The target is a DNA-binding transcriptional regulator with an XRE-family HTH domain, from Bacillota.

Target sequence: MKANKLLDLREDKNLTQADIAKTLNVNQTTYSRYERGDINIPLDILIKMALFFNTSIDYILNLTNEKKPYKRKR

Starting antibody Fv, numbered sequentially along each chain: VH: QVQLVQSGAEVKKPGSSVKVSCKASGYTFTSYRIHWVRQAPGQGLEWIGYISPSYGSTEYNQKFKDKATITADESTNTAYMELSSLRSEDTAVYYCARSMRALLYWGQGTLVTVSS VL: DIQMTQSPSTLSASVGDRVTITCSASSSINYLHWYQQKPGKAPKLLIYTNSNLQSGVPARFSGSGSGTEFTLTISSLQPDDFATYYCHQNDSLPYTFGQGTKVEVK

This is the structural model for those sequences.
Amino acid sequence: MKANKLLDLREDKNLTQADIAKTLNVNQTTYSRYERGDINIPLDILIKMALFFNTSIDYILNLTNEKKPYKRKR
Amino acid sequence: QVQLVQSGAEVKKPGSSVKVSCKASGYTFTSYRIHWVRQAPGQGLEWIGYISPSYGSTEYNQKFKDKATITADESTNTAYMELSSLRSEDTAVYYCARSMRALLYWGQGTLVTVSS
Amino acid sequence: DIQMTQSPSTLSASVGDRVTITCSASSSINYLHWYQQKPGKAPKLLIYTNSNLQSGVPARFSGSGSGTEFTLTISSLQPDDFATYYCHQNDSLPYTFGQGTKVEVK
């Protein structure tokens, strides 16, 4: 069962795990564990992911197939 | 070292099937997609599809959707591509490749020859 | 599907020549890559994401372009550079290659 769409989001942007870890300011080992679903993603990191990938948290967590986020607050 | 080692050449009859293997080493198998690319004799490169090994999700070039089935076995770090209902036009070298922004690491290729 | 058209299909050149190969996409793309292939060998990545030189690739290779028009340049052709070159896009599914450009001895 697919826990999240992070691998697909990263690969579709042509990024390595090291690239995205640097963007999120986490070490690569920790990011790899987020991606595999081995540990829970902190809320602040999840928000950074949603903003970086321009998608919803629902999409990241595999709760929807709709990649476009809802309109965000300013 | 990242390595992709493919199974050996195959000679097959029309109508049969073949399963090509691609054994990966030197990296975390589930962290990157494995792509399959073919090259018919004297021809250019064609992208067949990829697999995300972590959950087995696949994408296919529509041209190959009914021809190729891509799978992966995480326990052996091996990706597979099965070609069904082989025809002479399926004769080609088949490559697996791992992404790293682009297709950086390639297997050595597997020649599949389909002859009557 | 995004069609990738390379020009020329074949190019005759001498050692020392400046070689330019172009790749045109049927619609705009963000990620274009260049590969070298020699007979009996797997393709080798030269340039990723339009203009980034892959580690271990000689500095005489360069890539440029954006949108629909991309160029691979070899500033001074060497004997090792006689090969077939492919552009490849992985921005829009299905991913597609150009038809190839063979660089051969004049």

All structures and binding changes here are computed predictions for each variant, not measurements.

## Mutant 1

Q: Heavy S52, in CDR-H2, hydrogen-bonds to target D8. Is heavy S52N predicted to bind more strongly than its parent, the starting design?

A: Yes, and it becomes the parent. The longer amide keeps that bond and reaches target L7, a likely source of the gain. Heavy R33 and Y55 also add hydrogen bonds to D8.

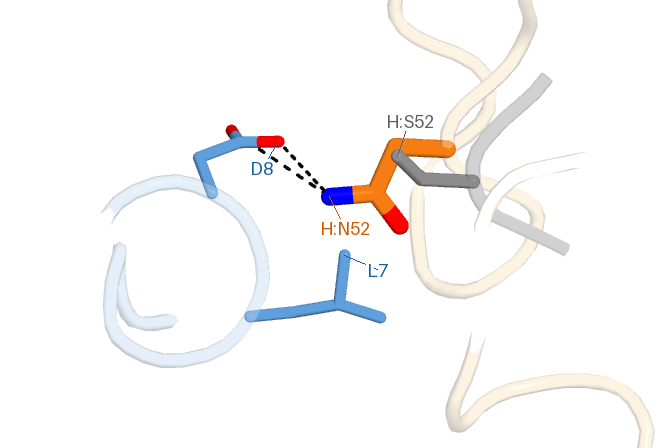
Heavy S52N beside target L7 and D8, with the old side chain gray, the new one orange and target residues blue. Only one of the repeated predictions is pictured each time, with dashes for its possible hydrogen bonds; the text follows the consensus of the predictions, so the two can differ.

## Mutant 2

Q: Heavy S31 hydrogen-bonds to target R10 and Q17, heavy Y32 grazes the same patch, and light Y31 rests against target K13 and N14. Is predicted binding lower or higher after heavy S31K/Y32Q with light Y31D?

A: Much lower. The lysine loses the Q17 hydrogen bond, and the aspartate trades ring packing for a bond to N14. Both may hurt, but neither is isolated.

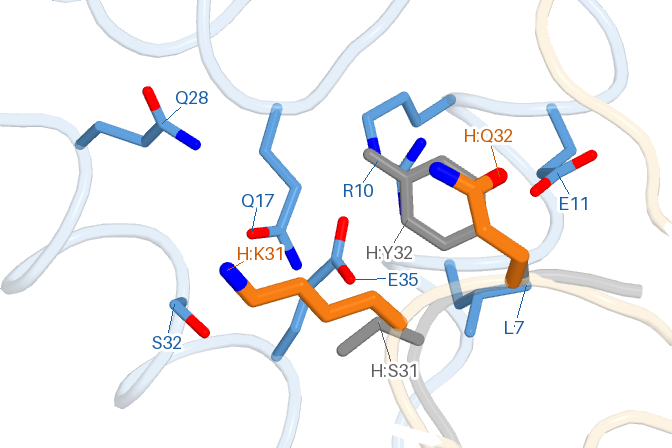
Heavy S31K/Y32Q near target R10, E11 and Q17.

## Mutant 3

Q: Heavy R33 forms salt bridges with target D8 and D12, light Y31 contacts target K13 and N14, and light N90 hydrogen-bonds to N14. Does heavy R33N with light Y31P/N90D enhance predicted binding?

A: No, it greatly reduces it, and the complex cannot be modelled reliably. The lost positive charge is a plausible cause among several.

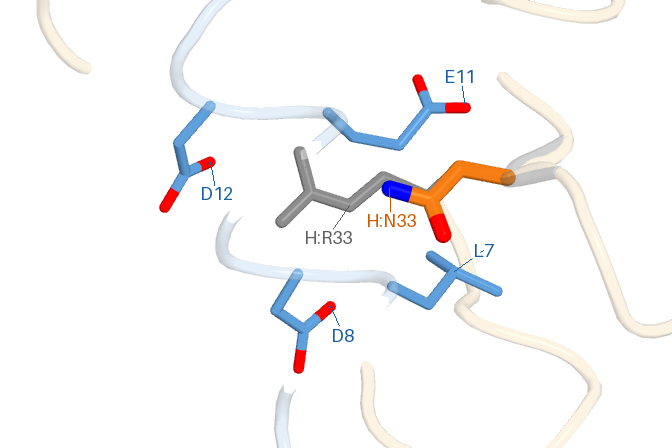
Heavy R33N laid onto the parent's pose, near target D8, E11 and D12.

## Mutant 4

Q: Light Y31, in CDR-L1, lies against target K13 and N14. Does light Y31F retain, exceed or fall short of the parent's predicted binding?

A: It retains it, and the parent stays. Phenylalanine makes the same contacts, so the hydroxyl seems dispensable.

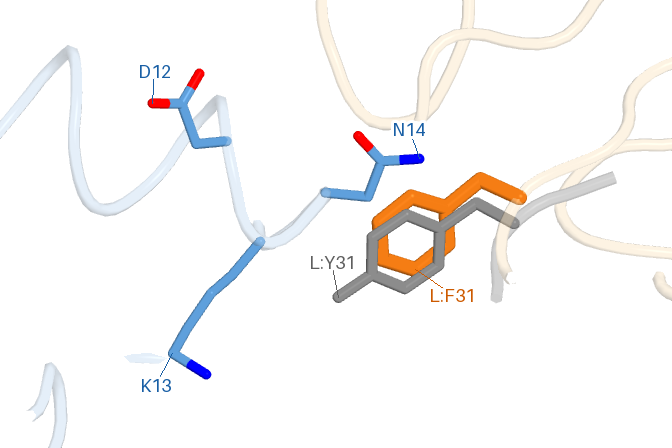
Light Y31F beside target K13 and N14.

## Mutant 5

Q: Heavy N52 and Y55 hydrogen-bond to target D8, while light Y31 touches target K13 and N14. Is heavy N52L/Y55I with light Y31F a stronger predicted binder than the parent?

A: No, far weaker, with no dependable placement on the target. Light Y31F is neutral alone, so suspicion falls on the aliphatic replacements, which cannot hydrogen-bond to D8 through their side chains.

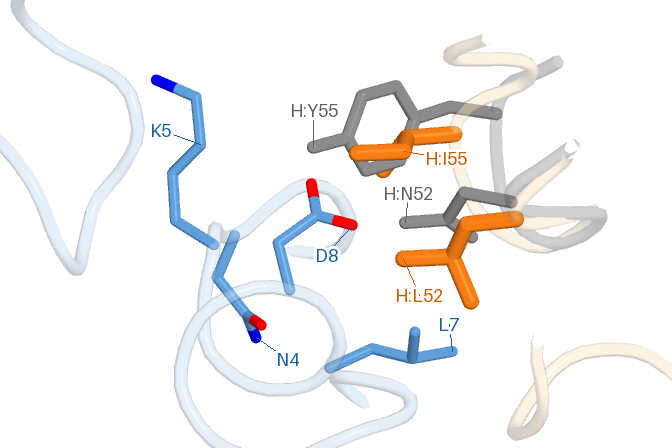
Heavy N52L/Y55I laid onto the parent's pose, near target L7 and D8.

## Mutant 6

Q: Heavy S31, in CDR-H1, bonds to target R10 through its backbone and also to target Q17. Is predicted binding lower or higher after heavy S31D?

A: Essentially the same, so the parent stays. Aspartate keeps those bonds, adds one to target S32 and forms a salt bridge with target R36. Repulsion from nearby target E35 may cancel the benefit.

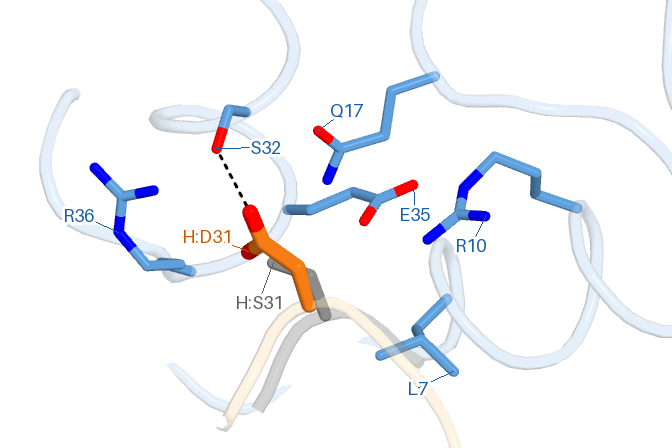
Heavy S31D among target R10, Q17, S32, E35 and R36.

## Mutant 7

Q: The ring of light Y31 spans target K13 and N14. Does light Y31Q enhance predicted binding?

A: No, it reduces it. Glutamine keeps contact with N14 but loses K13. Since phenylalanine holds both, a broad aromatic face is probably what matters.

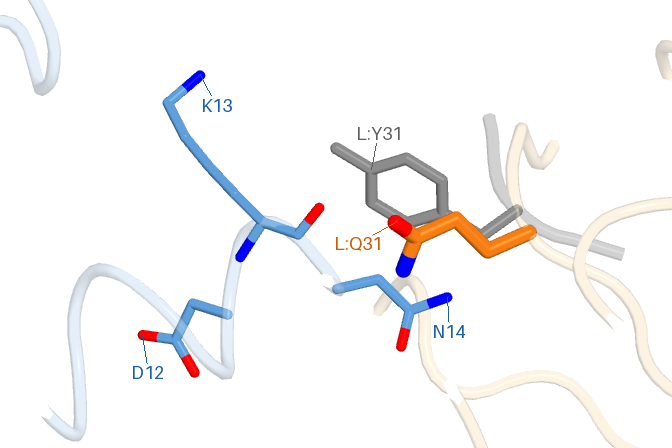
Light Y31Q beside target K13 and N14.

## Mutant 8

Q: Heavy N52 touches target L7 and hydrogen-bonds to target D8. Does heavy N52G retain, exceed or fall short of the parent's predicted binding?

A: It falls short. Glycine makes no lasting contact, and heavy R33 loses its bond to the D8 backbone. The asparagine may support its neighbor as well as gripping the target.

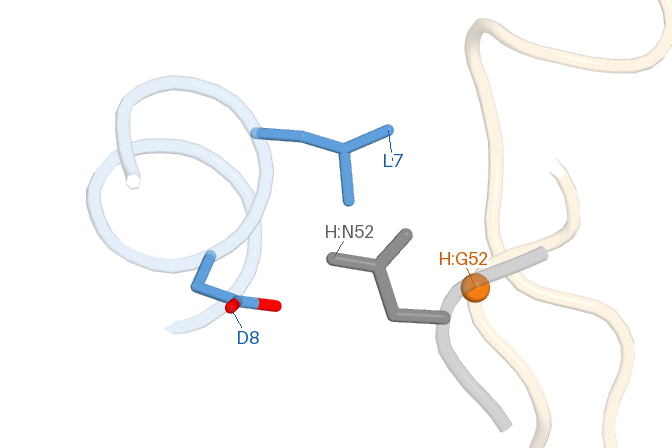
Heavy N52G beside target L7 and D8.

## Mutant 9

Q: Heavy N52 offers packing to target L7 and a polar group to target D8. Is heavy N52M a stronger predicted binder than the parent?

A: No, weaker. Methionine still meets L7, but the hydrogen bond to D8 goes, as do those from heavy R33 and Y55. Alongside serine and glycine, this suggests the position needs both reach and a donor.

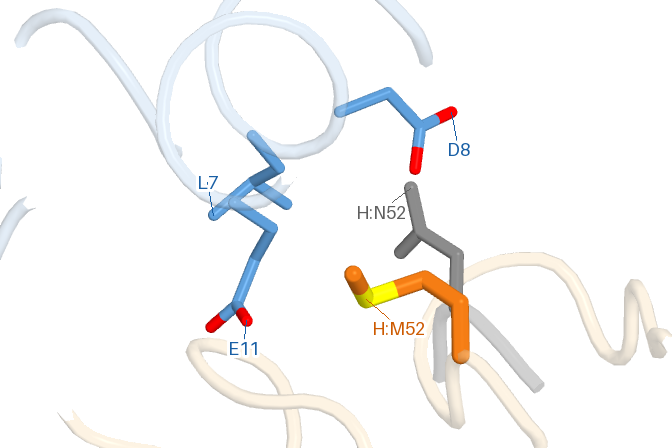
Heavy N52M near target L7, D8 and E11.

## Mutant 10

Q: Heavy N52 contacts target L7 and D8, heavy S99 in CDR-H3 hydrogen-bonds to target E11, and light Y31 meets target K13 and N14. Is predicted binding lower or higher after heavy N52S/S99R with light Y31F?

A: Much lower. The arginine gains a salt bridge with E11, but heavy R101 loses packing against N14, and the light-chain ring loses K13. Crowding may add to the cost of undoing heavy S52N, though the arginine is never tested alone.

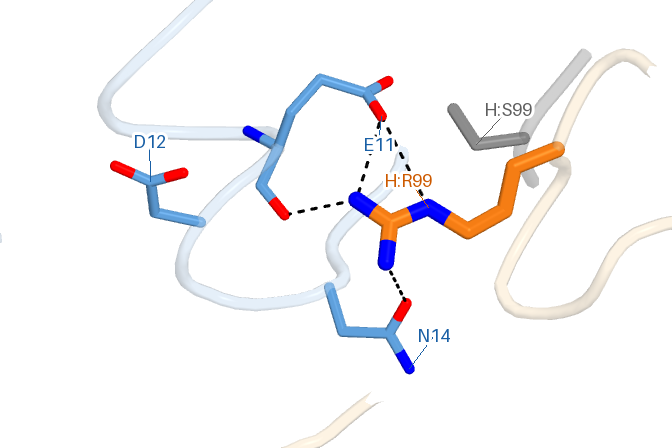
Heavy S99R near target E11, D12 and N14.

## Mutant 11

Q: Heavy R33 pairs with target D8 and D12, heavy N52 bonds to D8, and heavy R101 forms a salt bridge with target D19. Does heavy R33K/N52F/R101N enhance predicted binding?

A: No, it sharply reduces it, leaving the docking uncertain. Lysine keeps the charge but offers fewer hydrogen-bond donors, while the other substitutions remove a donor and a charge. Their effects cannot be separated.

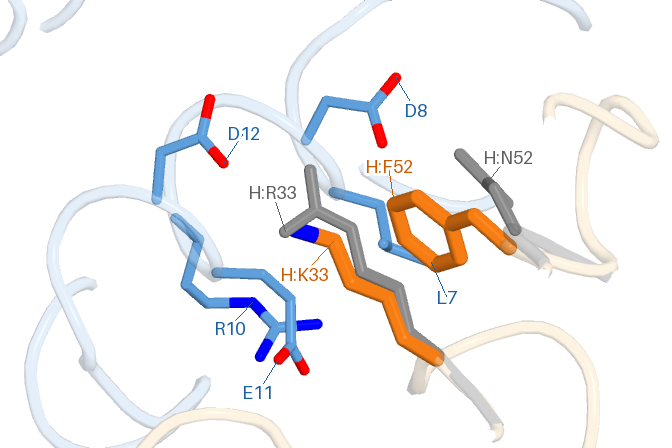
Heavy R33K/N52F laid onto the parent's pose, near target L7, D8, E11 and D12.

## Mutant 12

Q: Light H33, in CDR-L1, hydrogen-bonds to target N14. Does light H33Y retain, exceed or fall short of the parent's predicted binding?

A: It falls far short. Tyrosine only brushes N14, and light Y31 loses its packing against target K13 and N14. The larger ring probably disturbs the fit around this target loop.

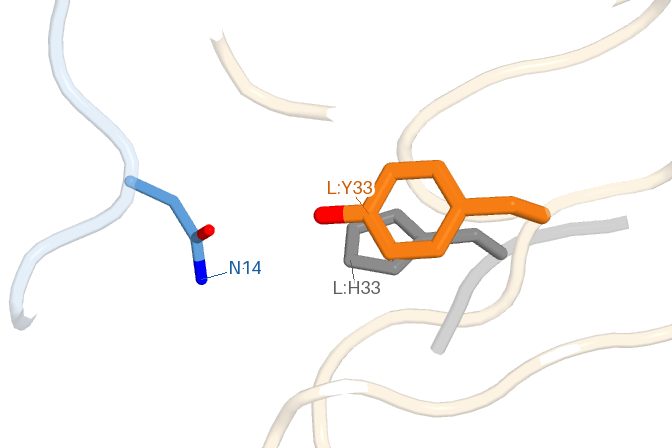
Light H33Y beside target N14.

## Mutant 13

Q: Heavy R33, in CDR-H1, lies along target E11 and pairs with target D8 and D12. Is heavy R33N alone a stronger predicted binder than the parent?

A: No, far weaker, and no trustworthy complex emerges. A short, neutral side chain presumably cannot bridge this acidic stretch of helix. This substitution alone could account for mutant 3.

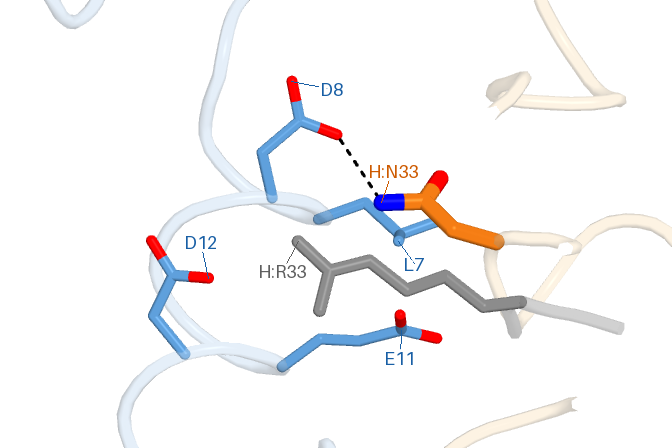
Heavy R33N near target D8, E11 and D12.

## Mutant 14

Q: Heavy S54, in CDR-H2, makes only glancing contact with target L7. Is predicted binding lower or higher after heavy S54L?

A: Higher, and this becomes the parent. Leucine nestles against target L7 and R36, likely burying more nonpolar surface. Heavy Y32 gains a bond to the target Q17 backbone, while heavy Y55 loses its bond to target D8.

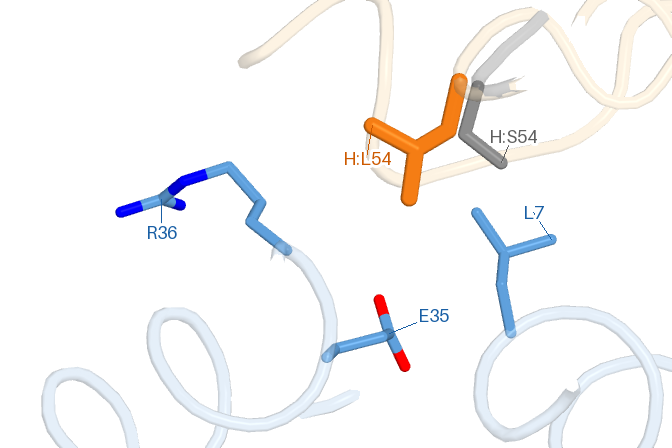
Heavy S54L near target L7, E35 and R36.

## Mutant 15

Q: Heavy T30 skims target L7 and R36, heavy L54 presses against both, and heavy R33 pairs with target D8 and D12. Does heavy T30N/R33S/L54Y enhance predicted binding?

A: No, it greatly reduces it, and the binding mode is unresolved. Losing the arginine is probably enough, so little can be learned about the other substitutions.

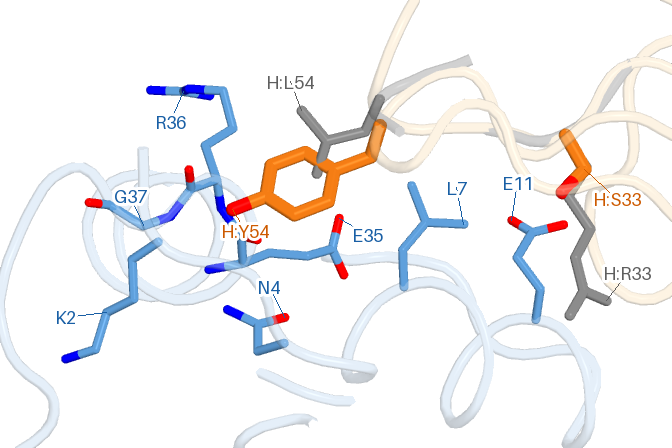
Heavy R33S/L54Y laid onto the parent's pose, near target L7, E11 and R36.

## Mutant 16

Q: Heavy R101 pairs with target D19, light Y31 contacts target K13 and N14, and light Y95 grazes target D12. Does heavy R101Q with light Y31F/Y95W retain, exceed or fall short of the parent's predicted binding?

A: It falls far short. Glutamine touches target N14 and T16 but cannot keep the salt bridge, and tryptophan finds no stable contact. The lost charge is a likely cause, though the tryptophan may contribute.

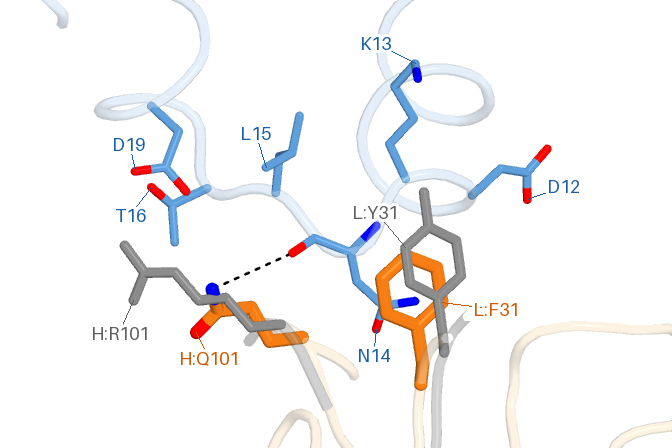
Heavy R101Q and light Y31F near target K13, N14, T16 and D19.

## Mutant 17

Q: Heavy Y32 leans on target T16 and hydrogen-bonds to the target Q17 backbone. Is heavy Y32P a stronger predicted binder than the parent?

A: No, weaker. Proline loses both contacts and only skims target E11, while heavy S31 loses its Q17 bond. Proline probably lacks the reach and may distort CDR-H1.

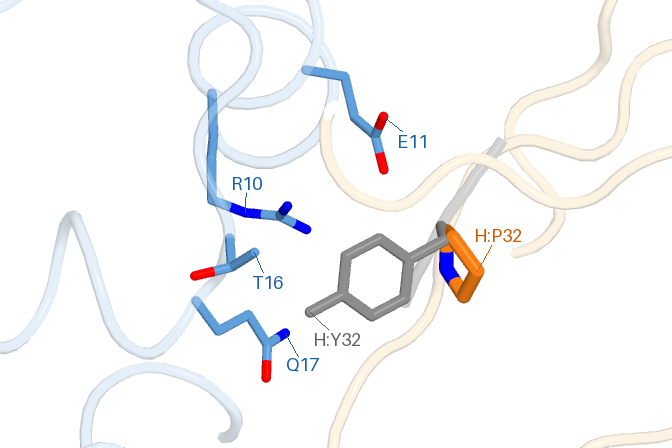
Heavy Y32P near target E11, T16 and Q17.

## Mutant 18

Q: Heavy M100 rests on target T16, light Y31 meets target K13 and N14, and light N90 hydrogen-bonds to N14. Is predicted binding lower or higher after heavy M100A with light Y31F/N90S?

A: Higher, and all three are kept. Alanine contacts target L15 and T16, phenylalanine preserves the ring's packing, and serine gives up the N14 bond. Heavy R101 gains a backbone-to-backbone bond with N14, and heavy R33 a backbone bond to target E11. Smaller side chains may let the loops settle closer, but no single substitution can be credited.

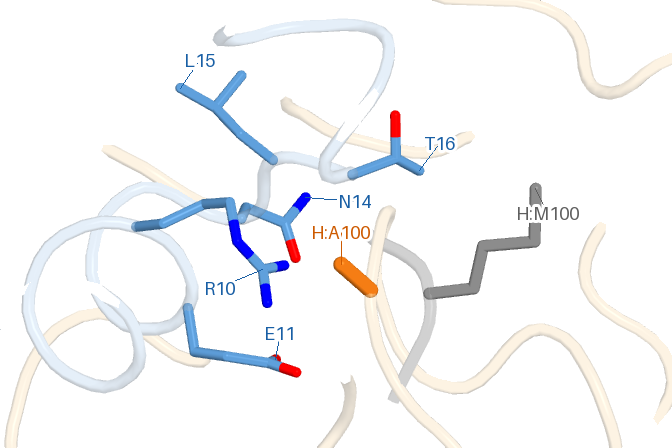
Heavy M100A near target N14, L15 and T16.

## What this target wants

The best design carries heavy S52N/S54L/M100A and light Y31F/N90S. It has a confidently modelled interface and far better predicted binding than the start.

Final sequence: VH: QVQLVQSGAEVKKPGSSVKVSCKASGYTFTSYRIHWVRQAPGQGLEWIGYINPLYGSTEYNQKFKDKATITADESTNTAYMELSSLRSEDTAVYYCARSARALLYWGQGTLVTVSS VL: DIQMTQSPSTLSASVGDRVTITCSASSSINFLHWYQQKPGKAPKLLIYTNSNLQSGVPARFSGSGSGTEFTLTISSLQPDDFATYYCHQSDSLPYTFGQGTKVEVK

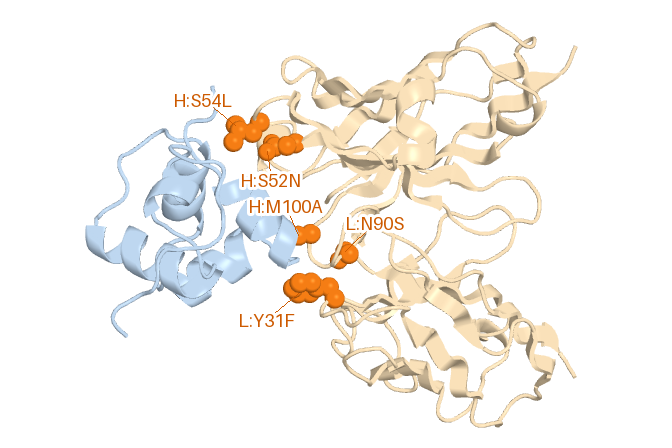
The final complex, with the target pale blue, the binder pale orange and side chains changed from the start as orange spheres.

On the acidic helix bearing target D8, E11 and D12, the predictions favor arginine at heavy 33 and asparagine at heavy 52, which pairs a donor for D8 with packing against target L7. Leucine at heavy 54 extends that packing to target R36. Heavy 31 accepts serine or aspartate, and tyrosine at heavy 32 holds target T16 and Q17.

Around the target's K13 to T16 stretch, they favor tyrosine or phenylalanine at light 31 and histidine at light 33. With less certainty, since the evidence comes from combined substitutions, they favor small residues at heavy 99, heavy 100 and light 90, and arginine at heavy 101 facing target D19.

The predictions argue against removing heavy R33, putting glycine or a nonpolar residue at heavy 52, proline at heavy 32, tyrosine at light 33, or dropping the ring at light 31. They also suggest that a new salt bridge may bring no gain when it sits beside a like charge or displaces other contacts.